# Questions at the Interface: A Nanobody Against a Nostocales Response Regulator

The target is a response regulator from Nostocales, and the sequence shown may be one domain of it.

Target sequence: MKKQNLERPRILIADDEENYRNLLTLILDNQGWKVSQASNGKEAIEKVLSLQPDLLILDYRMPGLTGAQVYRYLQLNGINLPVVLVSSEFELQKLASSLGIVHFLNKPFDIQDLLTMIQSAYDNFLIKQ

Starting design, a nanobody (VHH) numbered sequentially from its first residue: QVQLQESGGGLVQAGGSLRLSCAASGSGFFRIKMGWYRQAPGKEREFVAGIDIVDRTEYADSVKGRFTISRDNDTVYLQMNSLKPEDTAVYYCAALVFYRDDDGAPEEYWGQGTQVTVSS

A model of the two together, with the target as the first chain:
Amino acid sequence: MKKQNLERPRILIADDEENYRNLLTLILDNQGWKVSQASNGKEAIEKVLSLQPDLLILDYRMPGLTGAQVYRYLQLNGINLPVVLVSSEFELQKLASSLGIVHFLNKPFDIQDLLTMIQSAYDNFLIKQ
Amino acid sequence: QVQLQESGGGLVQAGGSLRLSCAASGSGFFRIKMGWYRQAPGKEREFVAGIDIVDRTEYADSVKGRFTISRDNDTVYLQMNSLKPEDTAVYYCAALVFYRDDDGAPEEYWGQGTQVTVSS
Repeated sequence: MKKQNLERPRILIADDEENYRNLLTLILDNQGWKVSQASNGKEAIEKVLSLQPDLLILDYRMPGLTGAQVYRYLQLNGINLPVVLVSSEFELQKLASSLGIVHFLNKPFDIQDLLTMIQSAYDNFLIKQ
Repeated sequence: QVQLQESGGGLVQAGGSLRLSCAASGSGFFRIKMGWYRQAPGKEREFVAGIDIVDRTEYADSVKGRFTISRDNDTVYLQMNSLKPEDTAVYYCAALVFYRDDDGAPEEYWGQGTQVTVSS
């Protein structure tokens, strides 16, 4: 199904830290995104399916499924959307590469780096559609 | 290590009902999908019904409206109503799992099967 250009693009933030999700929500809303949140891996899957967001910010460490396992679930079910993987994990680049994720950031990061990464992931996905 | 045990099979007359159960044992994993397959003599194993970690269900066309899959914690059920002789098969429980602390591809596990025989 093709989305209409008149809607605000939707972003889903999947991260288990409430203050972090709320901060990102405020920032991304001011940047023109319609923001939704998930606090664990199962909720992230549920909301990707129900809301069909235009981009997913995916934390690696969450209760239950990790961000890597969430991503593999999405791949297994043919669900394709741009993903920005975030984590404080050592060797995040190696993890992202094993998943085929090209947009990733180590915590802590500069918010401008996140905004640039989000825009890159979104734009690259739209070009390939 | 995941182990799956089916129960509830048996002999039933056409039009009757059976309820299959599949108990999953073991620890350290998340069940991404659990489901039922069946194999009639001389035929290939075929998908019957599945339920995933977010409770989405899927059914083979041949059983839609007659069979219902459900889950209660570590046990998956298949309610089979309006049974037909064509439903006669060995029914296998299957699970697709992620292990905690393992970011690799999920692993597939199978039960030993339970016989369902529907007499005309």

The structures and the binding effects described here are all computed predictions; none has been measured.

## CDR2 and the base of CDR3

Q: V54 sits in the binder's CDR2 and L96 near the start of its CDR3. What does the variant V54F plus L96I do?

A: The predicted effect is negative, so the working design stays as it was. V54 packs against the target's I45 and E46, and F54 reaches further, adding K42 and L49. L96 only grazes the target's L76, and I96 loses even that. Elsewhere, D52 gives up its H-bond to the target's Y73, I53 its packing on Y73, and R56 its packing on L49. Perhaps the bulkier phenylalanine gains its own contacts at its neighbours' expense.

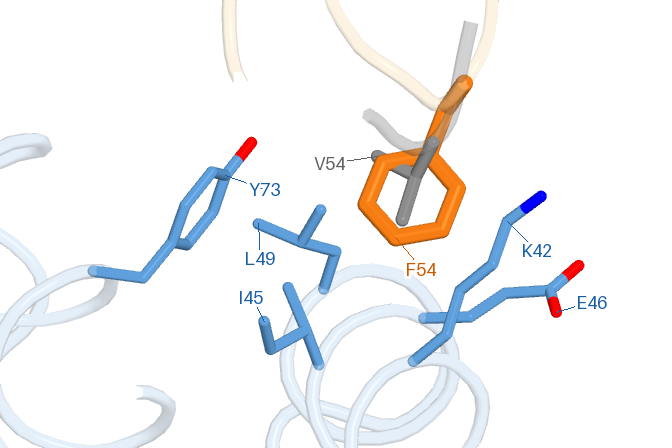
Close-up of V54F, with the old side chain in gray, the new one in orange and the target's K42, I45, E46, L49 and Y73 in blue. The close-ups each come from a single predicted structure, whose polar contacts are dashed; the description keeps to bonds found in a majority of the models.

Q: Now R56K in CDR2 together with F98H in CDR3. Does a milder basic residue and a smaller ring suit the site?

A: Predicted affinity falls sharply, and neither swap is kept. In the working design, R56 packs on the target's L49 and H-bonds to its Y73 and N77, while F98 packs on Q69 and R72. The variant has no reliable modelled pose, so its new contacts can't be read. Histidine is more polar than phenylalanine, which may suit the F98 position poorly, but the two swaps can't be separated.

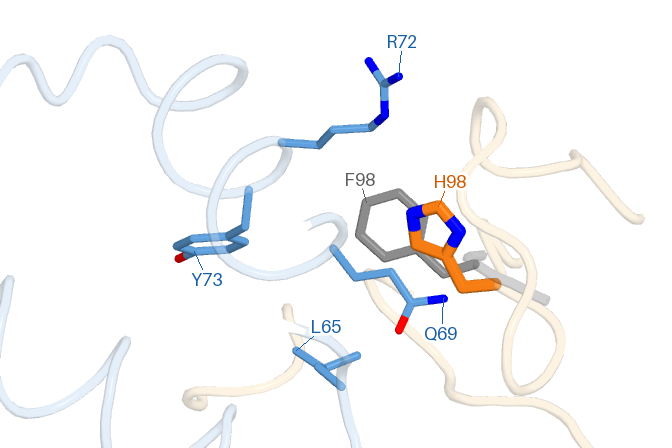
Close-up of F98H, with the target's L65, Q69, R72 and Y73.

Q: What of D52L in CDR2 with G104Y in CDR3, a charge removed and a large ring added?

A: This variant scores far below the working design, which remains unchanged. D52 H-bonds to the target's Y73, and G104 just brushes R72. No trustworthy pose comes back to show what replaces them. Leucine's side chain can't form an H-bond, so losing the one to Y73 is a likely part of the cost, though G104Y may share the blame.

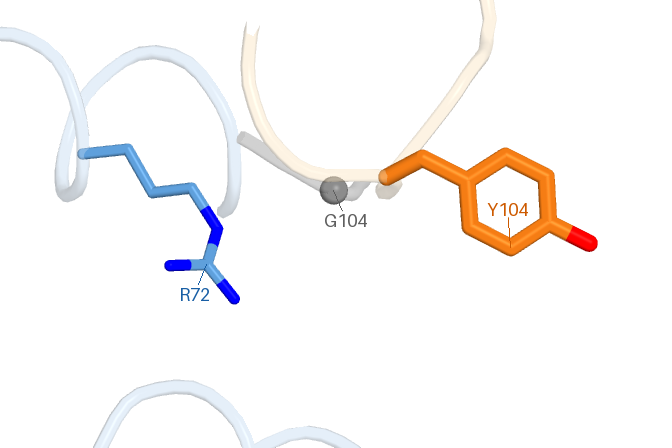
Close-up of G104Y, with the target's R72.

## The CDR3 loop along the Q69 to L76 helix

Q: Two tryptophans enter CDR3 at once, as Y99W and A105W. What follows?

A: Predicted affinity rises, and both swaps are carried forward into the working design. At 99 the listed contact is unchanged: the binder's backbone H-bonds to the target's Q69 before and after. At 105 the picture does change. A105 merely skims R72, whereas W105 packs on the target's R72, Q75 and L76. The large aromatic surface at 105 probably accounts for some of the gain, but Y99W came along with it and can't be ruled out.

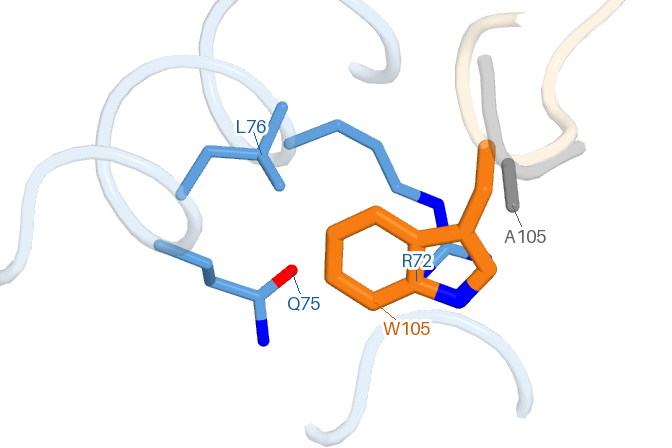
Close-up of A105W, with the target's R72, Q75 and L76.

Q: D52 in CDR2 is tried again, this time as D52P, with G104Q in CDR3. Is proline tolerated?

A: The variant is expected to hurt binding, and the working design holds. D52's H-bond to the target's Y73 disappears, leaving P52 in slight touch with that residue. Q104 grazes R72 just as G104 did. Nearby, V54 gains packing on the target's L49, but R56 loses its H-bonds to Y73 and N77. Proline's side chain can't H-bond, which fits the loss at Y73.

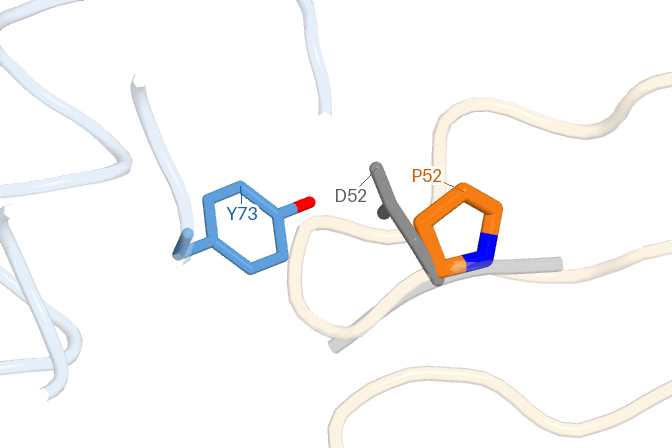
Close-up of D52P, with the target's Y73.

Q: Four swaps arrive together: I53Q in CDR2, and F98R, D102N and D103R in CDR3. How does the interface take them?

A: The predicted effect is strongly negative, and all four are dropped. I53 packs on the target's K42 and Y73, and F98 on Q69 and R72. D102 H-bonds to Q69 through its backbone. D103 does the most: it H-bonds to Y60 and T66, packs on Y60 and A68, and its backbone H-bonds to R72. The variant's pose is too uncertain to show what survives. Placing two new arginines near the target's R72 may bring like charges together, but no single swap can be blamed.

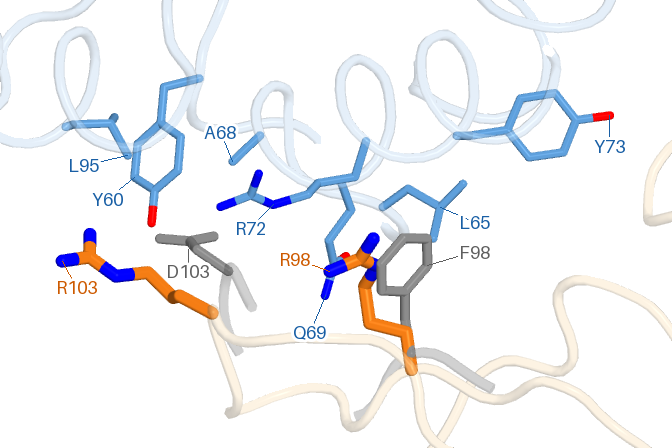
Close-up of F98R and D103R, the variant laid onto the earlier design's pose, with the target's Y60, L65, A68, Q69, R72, Y73 and L95.

Q: Back in CDR2, the variant I53D plus R56I makes a greasy residue acidic and a basic one greasy. Can the loop manage the exchange?

A: It scores far below the working design, which is left alone. I53 packs on the target's K42 and Y73; R56 packs on L49 and H-bonds to Y73 and N77. What D53 and I56 do instead is unknown, since the model gives no dependable pose. Isoleucine's side chain can't replace arginine's H-bonds, which may matter here, although I53D is an equally open suspect.

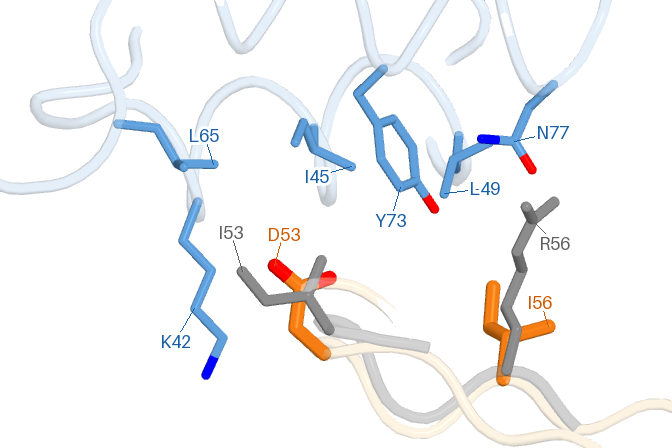
Close-up of R56I and I53D, the variant laid onto the earlier design's pose, with the target's K42, I45, L49, L65, Y73 and N77.

Q: In CDR3, what if two side chains are cut down, as D103S and W105D?

A: Predicted affinity falls, and neither swap is adopted. D103 loses its H-bonds to the target's Y60 and T66, its packing on Y60 and A68, and its backbone H-bond to R72; S103 only skims L95. W105 gives up its packing on R72, Q75 and L76, and D105 does no more than touch R72. R56's H-bond to Y73 goes too. The smaller side chains probably leave too little surface in contact, with both positions contributing to the loss.

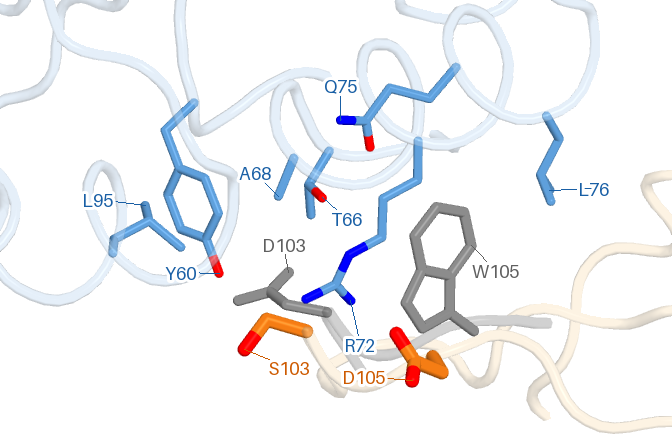
Close-up of D103S and W105D, with the target's Y60, T66, A68, R72, Q75, L76 and L95.

Q: F98Y adds just one hydroxyl to the ring in CDR3, and G104A one methyl group. How much can such small swaps matter?

A: A great deal, by prediction: the effect is strongly negative, and the working design keeps F98 and G104. Yet Y98 still packs on the target's Q69 and R72, and its side chain adds H-bonds to the backbone of Q69 and Y73. A104 loses G104's faint touch on R72. D52 gains packing on Y73, while R56 loses its H-bond to N77 and D103 its H-bond to T66. These modest losses don't explain so large a drop.

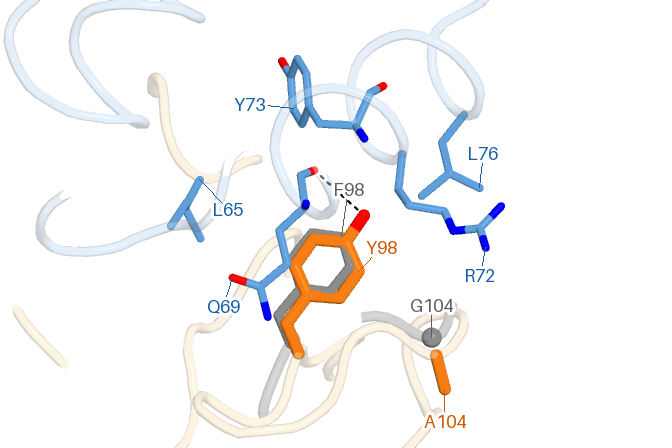
Close-up of F98Y and G104A, with the target's L65, Q69, R72, Y73 and L76.

## CDR1 and the polar face of CDR3

Q: F30T shrinks a CDR1 side chain, while L96D, D102S and G104D change the polarity of CDR3. Where does this variant land?

A: It scores above the working design, and all four swaps are carried forward. T30 keeps F30's packing on the target's L65 but not on G64. D96 has no lasting contact in place of L96's light touch on L76. S102 retains the backbone H-bond to Q69, and D104 still brushes R72. D52 now also packs on Y73 and D103 on L95, though D103 loses its H-bond to T66. An acidic residue beside the basic R72 may help, but the four swaps aren't separated.

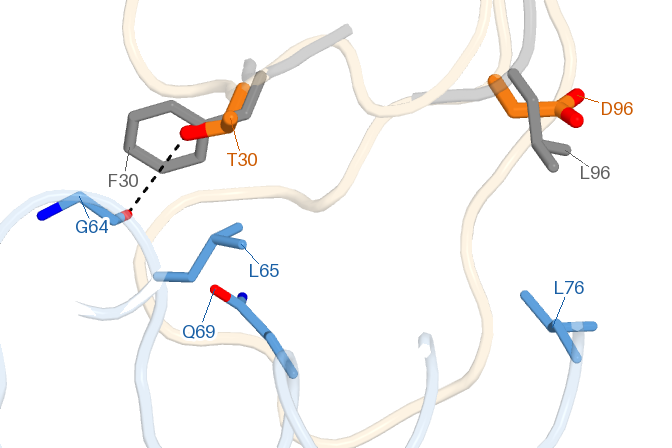
Close-up of F30T and L96D, with the target's G64, L65, Q69 and L76.

Q: Next come D52F in CDR2 and F98D in CDR3, a ring where there was a charge and a charge where there was a ring. Does the trade work?

A: Predicted affinity falls steeply, and both swaps are discarded. D52 H-bonds to the target's Y73 and packs on it; F98 packs on Q69 and R72. No pose of the variant is sound enough to compare. Aspartate is small and charged, a poor stand-in for phenylalanine's nonpolar packing, but D52F could be just as harmful.

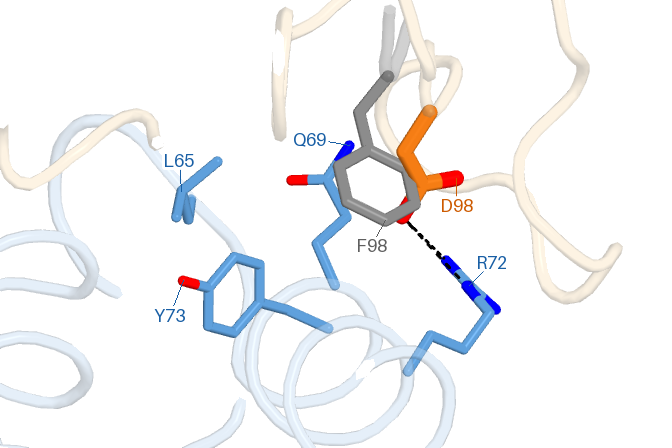
Close-up of F98D, with the target's L65, Q69, R72 and Y73.

Q: CDR2 takes three swaps, D52Q, I53M and V54R, and CDR3 takes R100Y. Can the loop be refitted this way?

A: The variant is expected to hurt badly, so the working design stands. D52 H-bonds to and packs on the target's Y73; I53 packs on K42, L65 and Y73; V54 packs on I45 and E46; R100 only skims Q69. The replacements can't be placed with confidence. V54R brings a positive charge near the target's K42, a possible source of repulsion, though four simultaneous swaps leave the cause open.

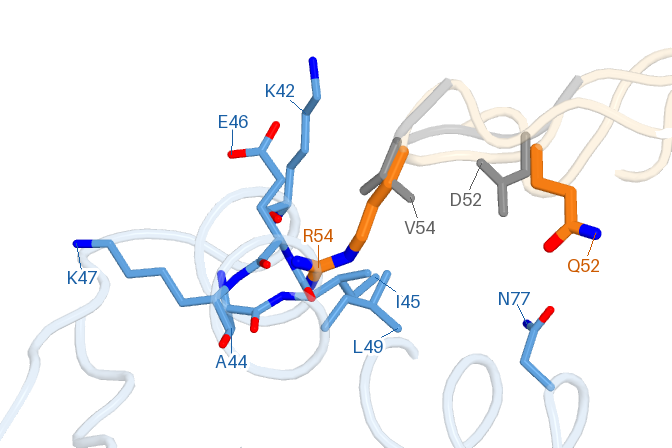
Close-up of V54R and D52Q, the variant laid onto the earlier design's pose, with the target's K42, A44, I45, E46, K47, L49 and N77.

## The interface edge and the loops together

Q: T57I at the end of CDR2 and E108R late in CDR3 both lie away from the target. Can they matter?

A: By prediction, yes: the effect is positive, and both swaps join the working design. Neither position has a steady target contact before or after. Elsewhere, I32 gains packing on the target's L65 while I53 loses its packing on K42. That small exchange doesn't explain the gain, and nothing shows which swap is responsible.

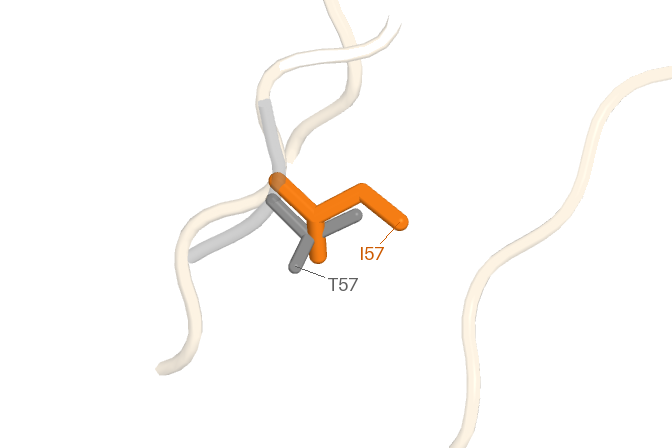
Close-up of T57I, where no target residue is close enough to be drawn.

Q: What happens when I53T in CDR2 joins F98L, D101E and D104Y in CDR3?

A: Predicted affinity drops by a wide margin, and none of the four is retained. I53 packs on the target's L65, F98 on Q69 and R72; D101 forms a salt bridge with R61, and D104 grazes R72. The variant's own contacts can't be judged. F98L stays nonpolar but loses the aromatic ring, which may be part of the problem, alongside any of the other three.

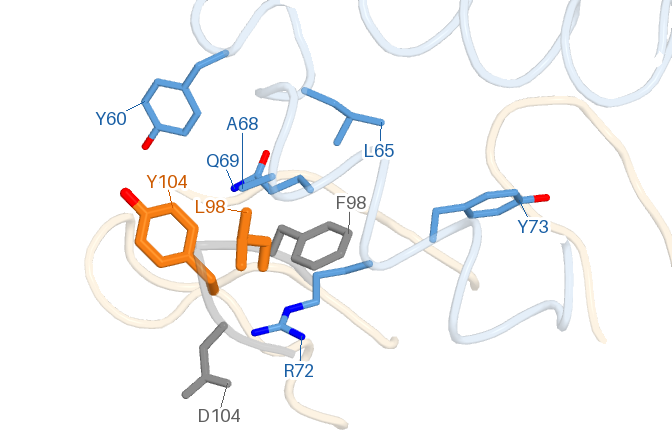
Close-up of D104Y and F98L, the variant laid onto the earlier design's pose, with the target's Y60, L65, A68, Q69, R72 and Y73.

Q: I53F enlarges a CDR2 side chain, while S102D, D104G and W105G alter CDR3. Does one offset the others?

A: Not by prediction: the variant scores below the working design, which is unchanged. F53 does widen its packing from the target's L65 to K42, I45, L65 and Y73. V54 gains K42, and D103 regains an H-bond to T66. D102 keeps the backbone H-bond to Q69, and G104 still touches R72. But G105 loses W105's packing on R72, Q75 and L76, and I32 loses L65. Losing the large ring at 105 is the likeliest cost.

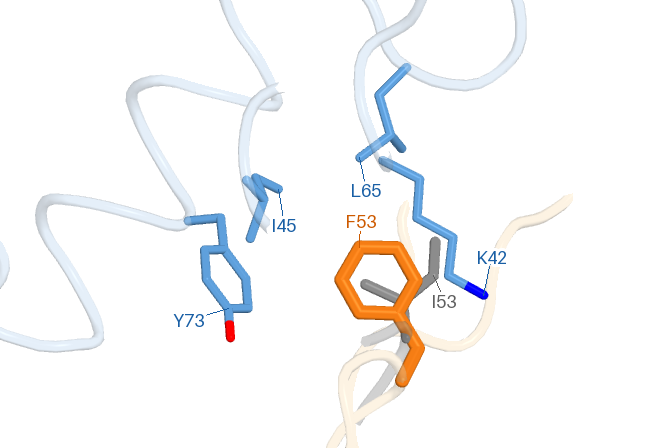
Close-up of I53F, with the target's K42, I45, L65 and Y73.

Q: How do CDR1 and CDR2 respond to I32M with I53D?

A: The predicted effect is heavily negative, and the working design keeps both isoleucines. I32 packs on the target's L65 and Y73, and I53 on L65. The model offers no firm pose for M32 or D53. A charged aspartate fits poorly where a nonpolar side chain meets leucine, so I53D is a plausible culprit, but I32M isn't cleared.

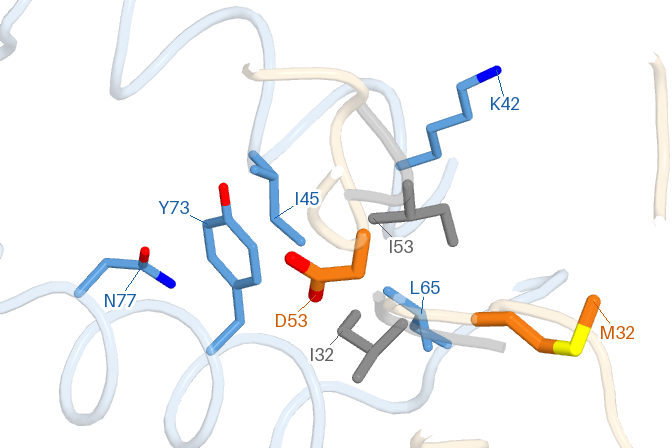
Close-up of I53D and I32M, the variant laid onto the earlier design's pose, with the target's K42, I45, L65, Y73 and N77.

Q: Finally, F98I and D104L put two branched nonpolar residues into CDR3. Is greasiness enough?

A: This variant falls far below the working design in predicted affinity, and neither swap is taken up. F98 packs on the target's Q69 and R72, and D104 brushes R72. Again the variant's pose is too unsure to read. Isoleucine is nonpolar but has no ring, which may not be enough at 98, while D104L also removes a negative charge near R72.

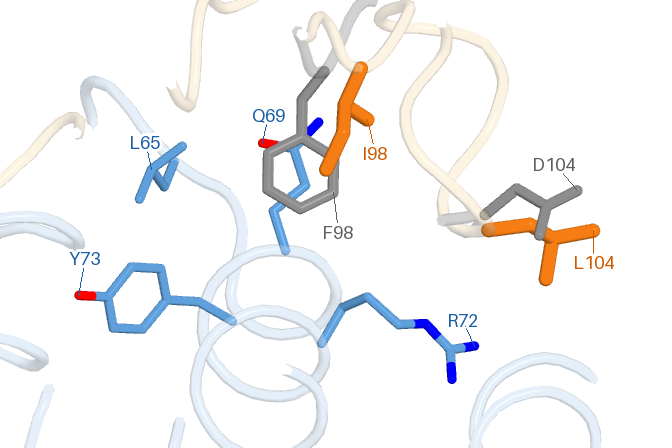
Close-up of F98I and D104L, with the target's L65, Q69, R72 and Y73.

The best design overall is therefore the one carrying Y99W, A105W, F30T, L96D, D102S, G104D, T57I and E108R. Its predicted affinity is far above that of the starting design.

Final design: QVQLQESGGGLVQAGGSLRLSCAASGSGFTRIKMGWYRQAPGKEREFVAGIDIVDRIEYADSVKGRFTISRDNDTVYLQMNSLKPEDTAVYYCAADVFWRDSDDWPERYWGQGTQVTVSS

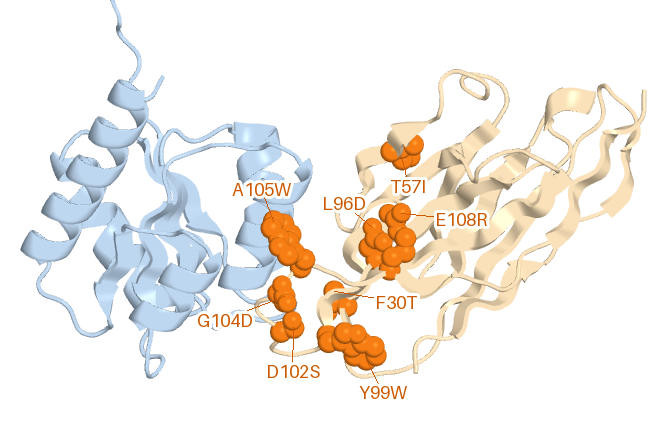
The whole final complex, with the target in pale blue, the binder in pale orange and the side chains that differ from the start as orange spheres.

## What this target wants from a binder

The predictions favor a large nonpolar aromatic side chain at F98, against the target's Q69 and R72. Swaps to H, R, Y, D, L and I all come out far worse, though each had company, and the tyrosine result isn't explained by its contacts. They also favor a broad ring at 105 over R72, Q75 and L76: W105 arrives with a gain, and variants replacing it with D or G lose ground.

Keep D103, which meets the target's Y60, A68, L95 and R72, and D52, which H-bonds to Y73. In CDR2, I53 and V54 suit the nonpolar patches around L65 and I45; polar or charged replacements there appear only in far worse variants, and larger F residues add contacts without a net gain. R56 packs on L49, and neither K nor I appears in a successful variant.

Some positions are more lenient. S102 holds its H-bond to Q69 through the backbone, so the side chain there matters less to that contact. An acidic residue at 104, near R72, appears in a better variant, while Y and L appear only in far worse ones. The gain from T57I and E108R remains unexplained.

What to avoid, then, is losing the ring at 98 or 105, putting charge in place of I53, and giving up D52 or D103. Since nearly every lesson comes from swaps made together, each is best treated as a prediction to test one residue at a time.